Engineer: The target is the Tol-pal system-associated acyl-CoA thioesterase from unclassified Pelagibacteraceae.
Target sequence: MFNFSLKVYYEDTDSGGVVYYANYLKFTERARTNMIQDLGFTLNQLHDDYDCLFIVKKVNCEYLQSAKLEDILEVHSKIIQVKNASFELEQNIYRNNKIIFQSNIIMVCVNTKGKPKKIPENIALLLR
Starting binder, 85 residues: GPGVDTTRRAADEAEAIRAAIEIAKALVGGLSDEAIVEVPPNPAKKGNATRIPVFIRDKGRLYGYVFRWKDDVATLVKAVEVPLN

In silico complex, binder last:
């Protein structure tokens, strides 16, 4: 389980005063970047040293409650399954310990030319 | 194994990496002469902490450890092992 905290700023909100629906996926992306850093790797190292990029193949999500300016959100990321060239994770967003956004995301490992490849063994190990 | 202290003081990054390697080797225990230890260069930084992954390959197994180095203390935060395919 990986945790990432963030605050909602004006740039995240729309004219209705709430977080624009697509920006929840930016929050889950920041959480995934933070998760990789928690494992001891930068995205630049994955790119340069492992010829590895993770791209989103699929997102299923539900918007349960709106977030608004200056809300403090917690993104909880849990690895569900690690396959040869992909992994699936659950990413849920909480405010005050109440879930406001649910998602399941499939990530695919590609090389720097955009072709699918096996997740580097060291990275796959740490995702377990 | 049991009884391994997984926390070590380290005044700089090089010392933290050496400590991480020593602790990881002790956690595996009984390493063969063919054991391979790898620490990727340029460990990721997050705020005032550094994350140091250590990988050990030995006797058909792969071991992974992640240490957090913060405030001159290296602490084990993740340990995983799998058989090599």
């Amino acid at each position: 389980m990986f945790n990432f905290s963030l605050k909602v700023y004006y740039e995240d909100t729309d004219s209705g005063g709430v977080v624009y629906y697509a920006n929840y996926l930016k929050f889950t992306e920041r959480a995934r970047t933070n998760m990789i850093q928690d494992l001891g790797f930068t995205l630049n190292q994955l790119h340069d040293d492992y010829d590895c990029l993770f791209i989103v193949k699929k997102v299923n999500c539900e918007y349960l409650q709106s977030a608004k300016l200056e809300d403090i959100l917690e993104v909880h990321s849990k690895i569900i399954q690690v396959k040869n060239a992909s992994f699936e994770l659950e990413q849920n967003i909480y405010r005050n310990n109440k879930i406001i956004f649910q998602s399941n995301i499939i990530m695919v490992c590609v090389n720097t030319k955009g072709k699918p490849k096996k997740i580097p063994e060291n990275i796959a190990l740490l995702l377990r | 194994g049991p009884g391994v202290d997984t926390t070590r003081r380290a005044a700089d990054e090089a010392e933290a990496i050496r400590a991480a390697i020593e602790i990881a080797k002790a956690l595996v225990g009984g390493l063969s002469d063919e054991a391979i230890v790898e620490v990727p260069p340029n460990p990721a930084k997050k705020g005032n902490a550094t994350r140091i992954p250590v990988f050990i390959r030995d006797k058909g197994r792969l071991y992974g450890y992640v240490f957090r180095w913060k405030d001159d203390v290296a602490t084990l935060v993740k340990a995983v092992e799998v058989p090599l395919n």

Analyst: Every structure and binding effect discussed here is a computed estimate, and only experiments could confirm it.

Engineer: The first mutant carries three substitutions in the binder: A to L at position 44, R to Y at position 51 and P to D at position 53. What do the old residues touch?

Analyst: A44, in a loop, shares a backbone-to-backbone H-bond with the target's G40 and packs against G40 and F41. R51, on strand 3, forms a salt bridge with the target's D38 and an H-bond to its backbone. P53, on the same strand, rests on G40 and F41. The mutant is expected to be a weaker binder, so the starting design remains the best design so far. L44 reaches more of the target, adding Q37 and T42, but Y51 only packs against D38, and D53 has just faint contacts. A likely reason is the lost charge pairing at D38, though the three substitutions can't be separated.

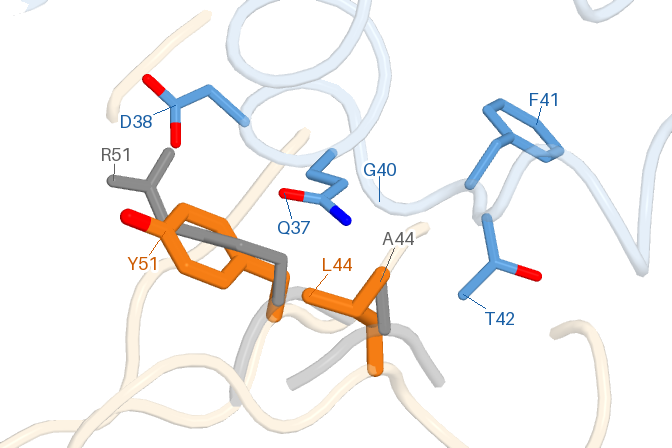
Binder substitutions A to L at position 44 and R to Y at position 51, with old side chains in gray, new ones in orange, and the target's Q37, D38, G40, F41 and T42 in blue. Only one of the repeated predictions is pictured each time, with dashes for its possible hydrogen bonds; some don't hold up in repeat predictions, and the text doesn't count them.

Engineer: Next, P to Y at position 40, K to L at position 46 and V to I at position 82, all in one mutant.

Analyst: P40 sits in a loop against the target's F41. K46, in the loop that follows, makes an H-bond to N34 and a salt bridge with D38. V82, on strand 5, covers L125 and R128. Predicted binding is greatly reduced, and the starting design stays in place. The model gives no trustworthy placement for this mutant, so its new contacts can't be read. Leucine has no charge to offer D38, which may contribute, but nothing here isolates it.

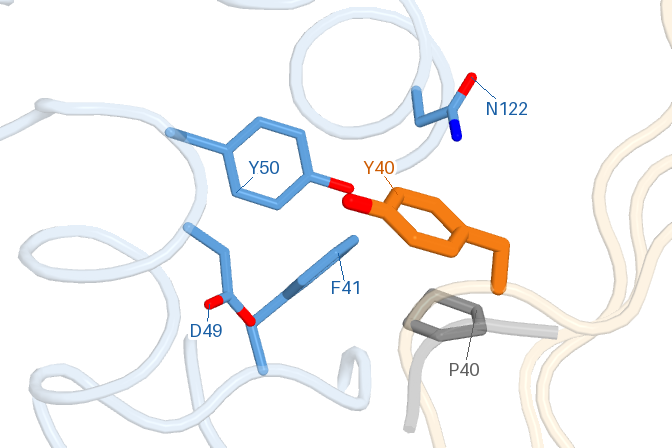
Binder substitution P to Y at position 40, with the target's F41, D49, Y50 and N122.

Engineer: What about A to V at position 44, K to R at position 46 and W to Y at position 69?

Analyst: A44 and K46 have the contacts already described: G40 and F41 for the alanine, N34 and D38 for the lysine. W69, on strand 4, has no lasting contact with the target. Predicted binding is essentially unchanged, so this mutant isn't carried forward. V44 now also reaches Q37 and T42. R46 keeps both the H-bond to N34 and the salt bridge with D38, and packs on N34 and Q37 as well. Y69 remains out of contact. Arginine probably stands in for lysine because it carries the same positive charge.

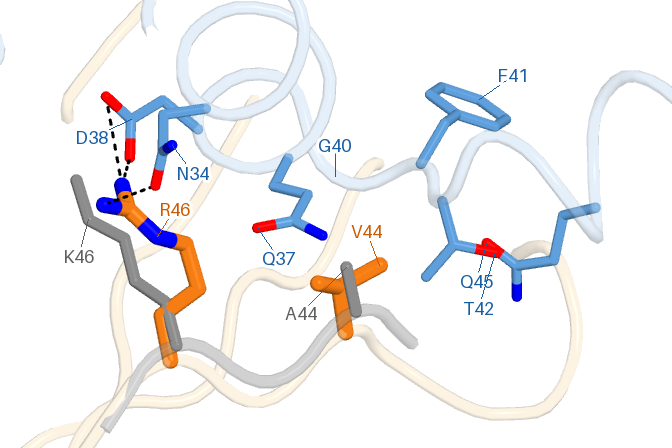
Binder substitutions A to V at position 44 and K to R at position 46, with the target's N34, Q37, D38, G40, F41, T42 and Q45.

Engineer: Now a single substitution: D to K at position 72, in a loop.

Analyst: D72 has no steady contact with the target. The substitution is computed to be neutral, and the starting design is still the best design so far. K72 finds no partner either. Even a full reversal of charge seems to matter little this far from the target's surface.

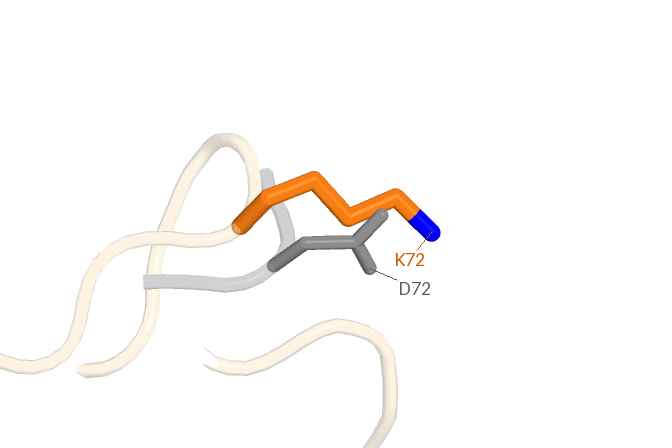
Binder substitution D to K at position 72, where no target residue is close enough to be drawn.

Engineer: And Y to H at position 63, on strand 4?

Analyst: Y63 only grazes the target's L125. This mutant is expected to be a stronger binder, and it becomes the best design so far. The contacts don't say why: H63 grazes L125 just as lightly as the tyrosine did.

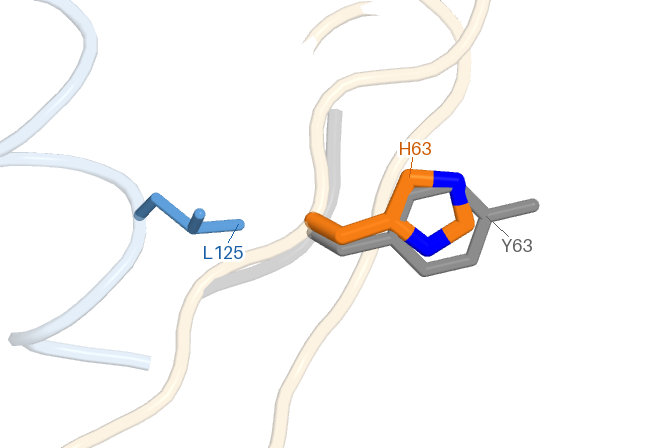
Binder substitution Y to H at position 63, with the target's L125.

Engineer: Building on that, the next mutant puts position 63 back from H to Y, and adds R to K at position 68 and E to S at position 81.

Analyst: H63 and E81, on strands 4 and 5, each have only a light contact with L125, and R68, on strand 4, has no steady one. Together the three are expected to help: predicted binding is improved again, and this mutant is the new best design so far, with Y63, K68 and S81. Y63 and S81 still brush L125, and K68 still touches nothing for long. The contacts leave the gain unexplained, and no single substitution can be credited.

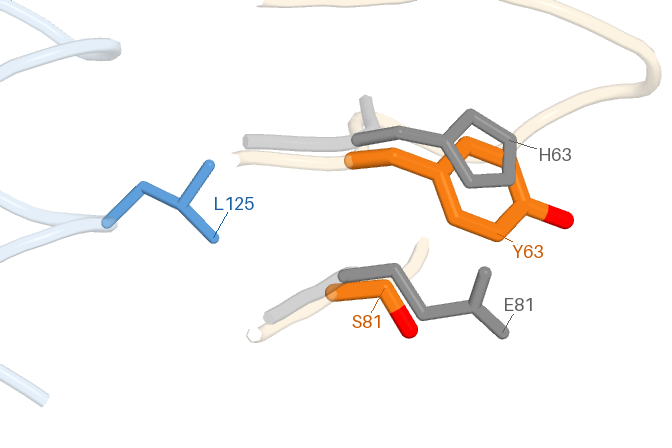
Binder substitutions H to Y at position 63 and E to S at position 81, with the target's L125.

Engineer: Starting from there, G to M at position 64, on strand 4.

Analyst: G64 lies close to the target's L125 and L126 but touches them only lightly. The substitution is computed to be highly unfavorable, and the best design so far stands. The mutant's pose is too uncertain to give new contacts. Glycine has no side chain, so a plausible reason is that there is little room here for a long one.

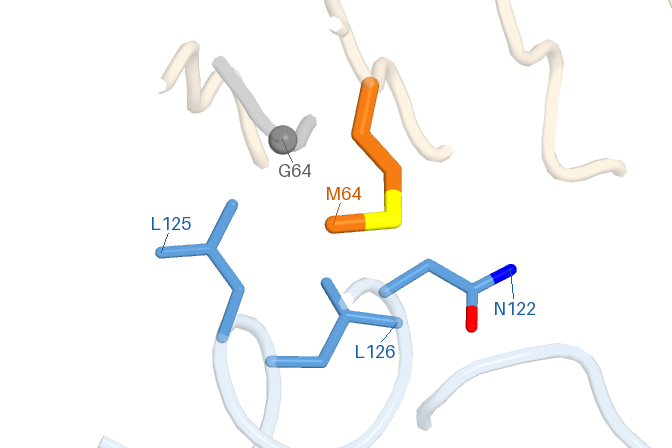
Binder substitution G to M at position 64, with the target's N122, L125 and L126.

Engineer: V to E at position 82, on its own this time?

Analyst: In the current best design, V82 packs against the target's L125. Predicted binding is unchanged, within the doubt of the estimate, and V82 stays. E82 still covers L125 and adds a salt bridge with R128. Perhaps the new charge pairing is offset by the cost of placing a charged group beside a greasy leucine.

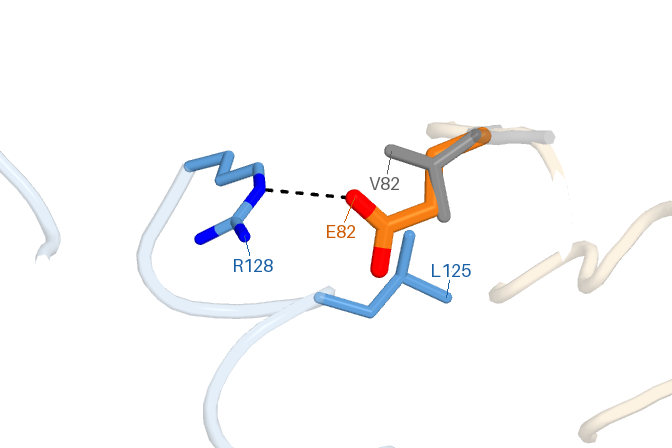
Binder substitution V to E at position 82, with the target's L125 and R128.

Engineer: Position 40 again, now alone: P to W.

Analyst: P40 packs on the target's F41. The mutant is expected to be a weaker binder, so P40 is kept. Yet W40 touches more than proline did, packing on F41, Q45 and Y50 and making an H-bond to Q45. Elsewhere, K46 packs on D38 and K78 gains an H-bond to the backbone of R128, while P53 loses its packing on F41. The bulky ring may disturb the neighboring fit around F41, but the contact changes don't settle it.

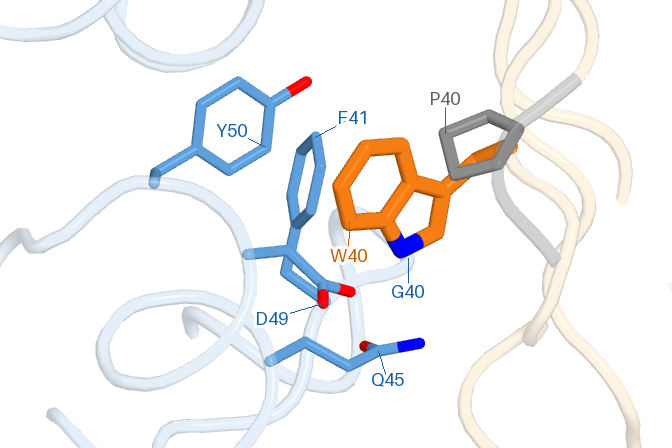
Binder substitution P to W at position 40, with the target's G40, F41, Q45, D49 and Y50.

Engineer: Then F to Y at position 55, V to L at position 80 and L to E at position 84.

Analyst: F55, on strand 3, is in the thick of the interface, packing on the target's F41, N122, L125 and L126. V80, on strand 5, covers L125 and L126, and L84, in the closing loop, lightly touches E121. Predicted binding is sharply reduced, and nothing is carried forward. No reliable pose emerges for the new side chains. E84 would bring negative charge near the target's own E121, which could hurt, but the three changes can't be told apart.

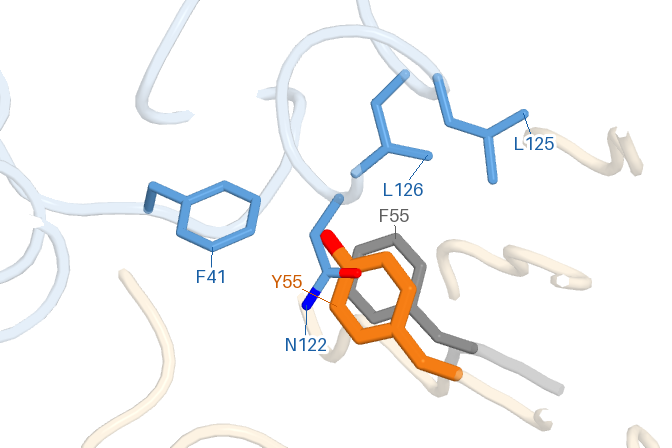
Binder substitution F to Y at position 55, with the target's F41, N122, L125 and L126.

Engineer: Next come R to E at position 18, E to D at position 34 and, again, V to E at position 82.

Analyst: R18, on helix 1, and E34, in a loop, have no steady contact with the target, while V82 packs on L125. The result is level with the best design so far, which remains in place. E18 and D34 stay out of contact, and E82 again pairs with R128 while covering L125. That agrees with the single V to E mutant: the added salt bridge brings no predicted gain.

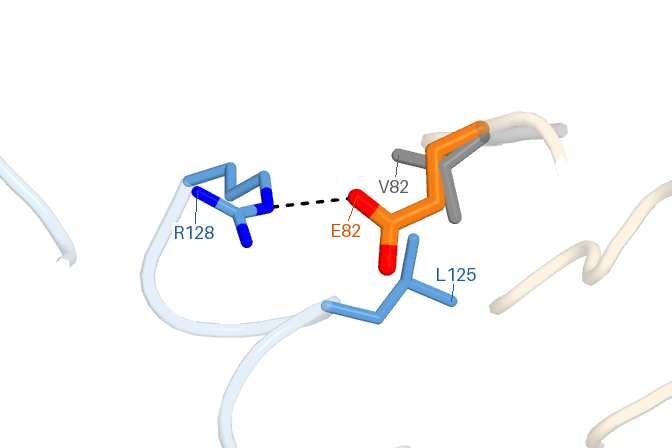
Binder substitution V to E at position 82, in the mutant that also changes positions 18 and 34, with the target's L125 and R128.

Engineer: L to N at position 62, on strand 4?

Analyst: L62 packs on the target's E121 and L125. The swap is expected neither to help nor to hurt noticeably, so L62 stays. N62 keeps L125 but lets go of E121. This spot probably sits where a polar side chain is tolerated.

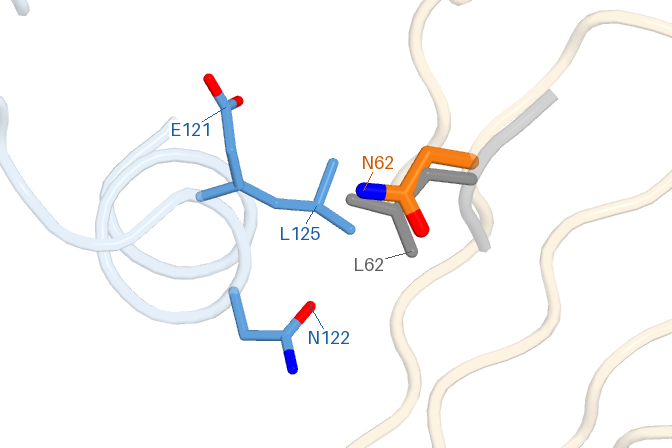
Binder substitution L to N at position 62, with the target's E121, N122 and L125.

Engineer: Now R to T at position 57, K to E at position 78 and V to A at position 82.

Analyst: R57, on strand 3, forms a salt bridge with the target's E121 and an H-bond to N122. K78, on strand 5, packs on L126 and makes an H-bond to its backbone. V82 packs on L125. This mutant is expected to be a much weaker binder, and the best design so far is untouched. T57 has no steady contact, and E78 and A82 make only glancing ones. P53 also loses F41, and F55 loses L125. Losing the charge pairing with E121 probably contributes, but the shares can't be divided.

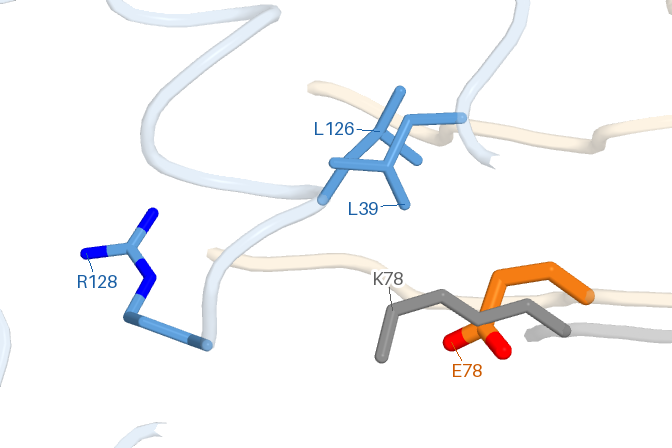
Binder substitution K to E at position 78, with the target's L39, L126 and R128.

Engineer: Three on strand 3: R to M at position 51, F to M at position 55 and R to N at position 57.

Analyst: R51 holds D38 by a salt bridge and a backbone H-bond, F55 packs on F41, N122, L125 and L126, and R57 holds E121 and N122. The combination is computed to be unfavorable, and all three old residues stay. M51 still packs on D38, M55 loses F41, and N57 has no steady contact. K46 picks up packing on Q37 and D38, while E38 of the binder loses its H-bond to N122. Both salt bridges made by the arginines are gone, which is a likely part of the cost.

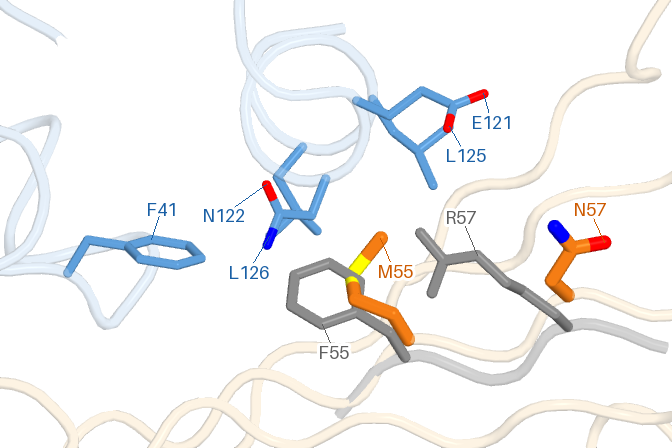
Binder substitutions F to M at position 55 and R to N at position 57, with the target's F41, E121, N122, L125 and L126.

Engineer: And P to S at position 53, F to A at position 55 and K to E at position 78?

Analyst: P53 packs on G40 and F41, F55 on F41, N122, L125 and L126, and K78 on L126, with its backbone H-bond. Predicted binding falls a long way, so the best design so far holds. The mutant can't be placed with confidence. Alanine is far smaller than phenylalanine and could cover little of that greasy patch, but its share of the loss is unknown.

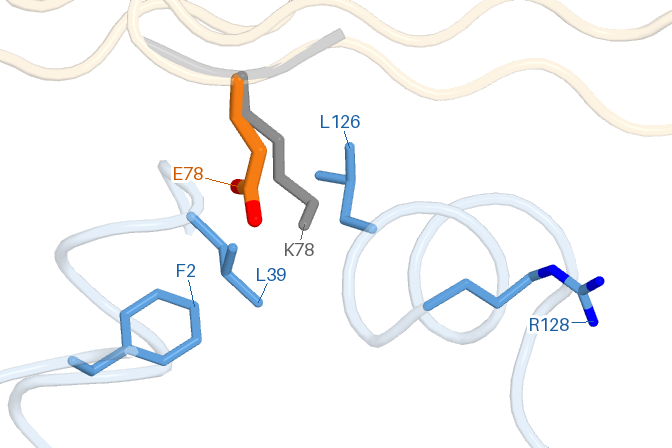
Binder substitution K to E at position 78, laid onto the earlier design's pose, with the target's F2, L39, L126 and R128.

Engineer: Back to position 62, with L to K.

Analyst: L62 packs on E121 and L125. The estimate barely moves, and L62 is retained. K62 keeps both contacts and adds a salt bridge with E121, but R57 loses its H-bond to N122. One contact gained against another lost may explain the even result.

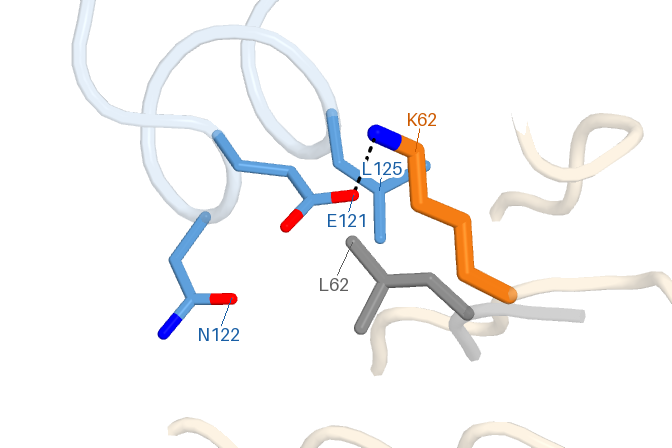
Binder substitution L to K at position 62, with the target's E121, N122 and L125.

Engineer: And G to K at position 64?

Analyst: G64 lightly touches L125 and L126. This mutant is expected to be a far weaker binder, and G64 stays. Its pose isn't reliable enough to read contacts from. Methionine and lysine differ in charge but are both long, so size is the likelier problem.

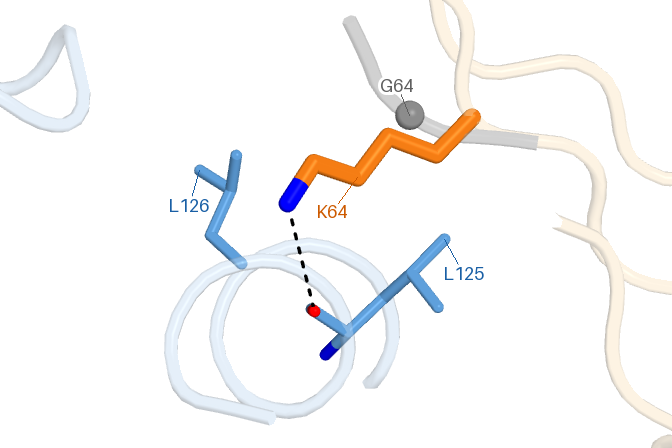
Binder substitution G to K at position 64, with the target's L125 and L126.

Engineer: So which design ends up best overall?

Analyst: The one with K68 and S81, Y63 having returned to its starting identity. It is predicted to be a much stronger binder than the starting design.
Final design: GPGVDTTRRAADEAEAIRAAIEIAKALVGGLSDEAIVEVPPNPAKKGNATRIPVFIRDKGRLYGYVFKWKDDVATLVKAVSVPLN

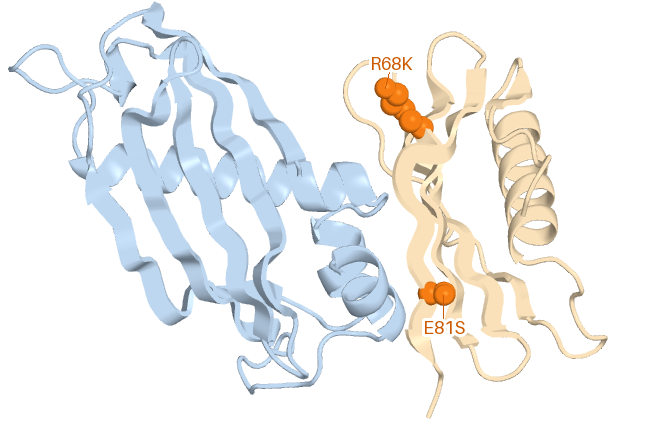
The whole final complex, with the target in pale blue, the binder in pale orange, and the side chains that differ from the start as orange spheres.

Engineer: What does this target want from a binder?

Analyst: The predictions favor positive charge facing its acidic residues: R51 and K46 toward D38, and R57 toward E121. Arginine also seems acceptable at position 46. Mutants that drop these charges all come out weaker, though always with other substitutions alongside.

They also favor a greasy center. F55 spans F41, L125 and L126, and Y, M and A there all appear in weaker mutants, again in company. P53 belongs against F41, with the same doubt about D and S. K78 is best kept, since both mutants with E there fare far worse, though neither tests it alone.

The clearest warnings come from single substitutions: keep G64 free of a long side chain, and avoid W at position 40, even though it gains contacts. Positions 62 and 82 are more forgiving, as N or K at 62 and E at 82 leave the prediction level. An extra salt bridge there is no promise of stronger binding.

Finally, the gains come from changes at positions 63, 68 and 81, which touch the target lightly or not at all. The contacts don't explain them, so they are worth testing rather than turning into a rule.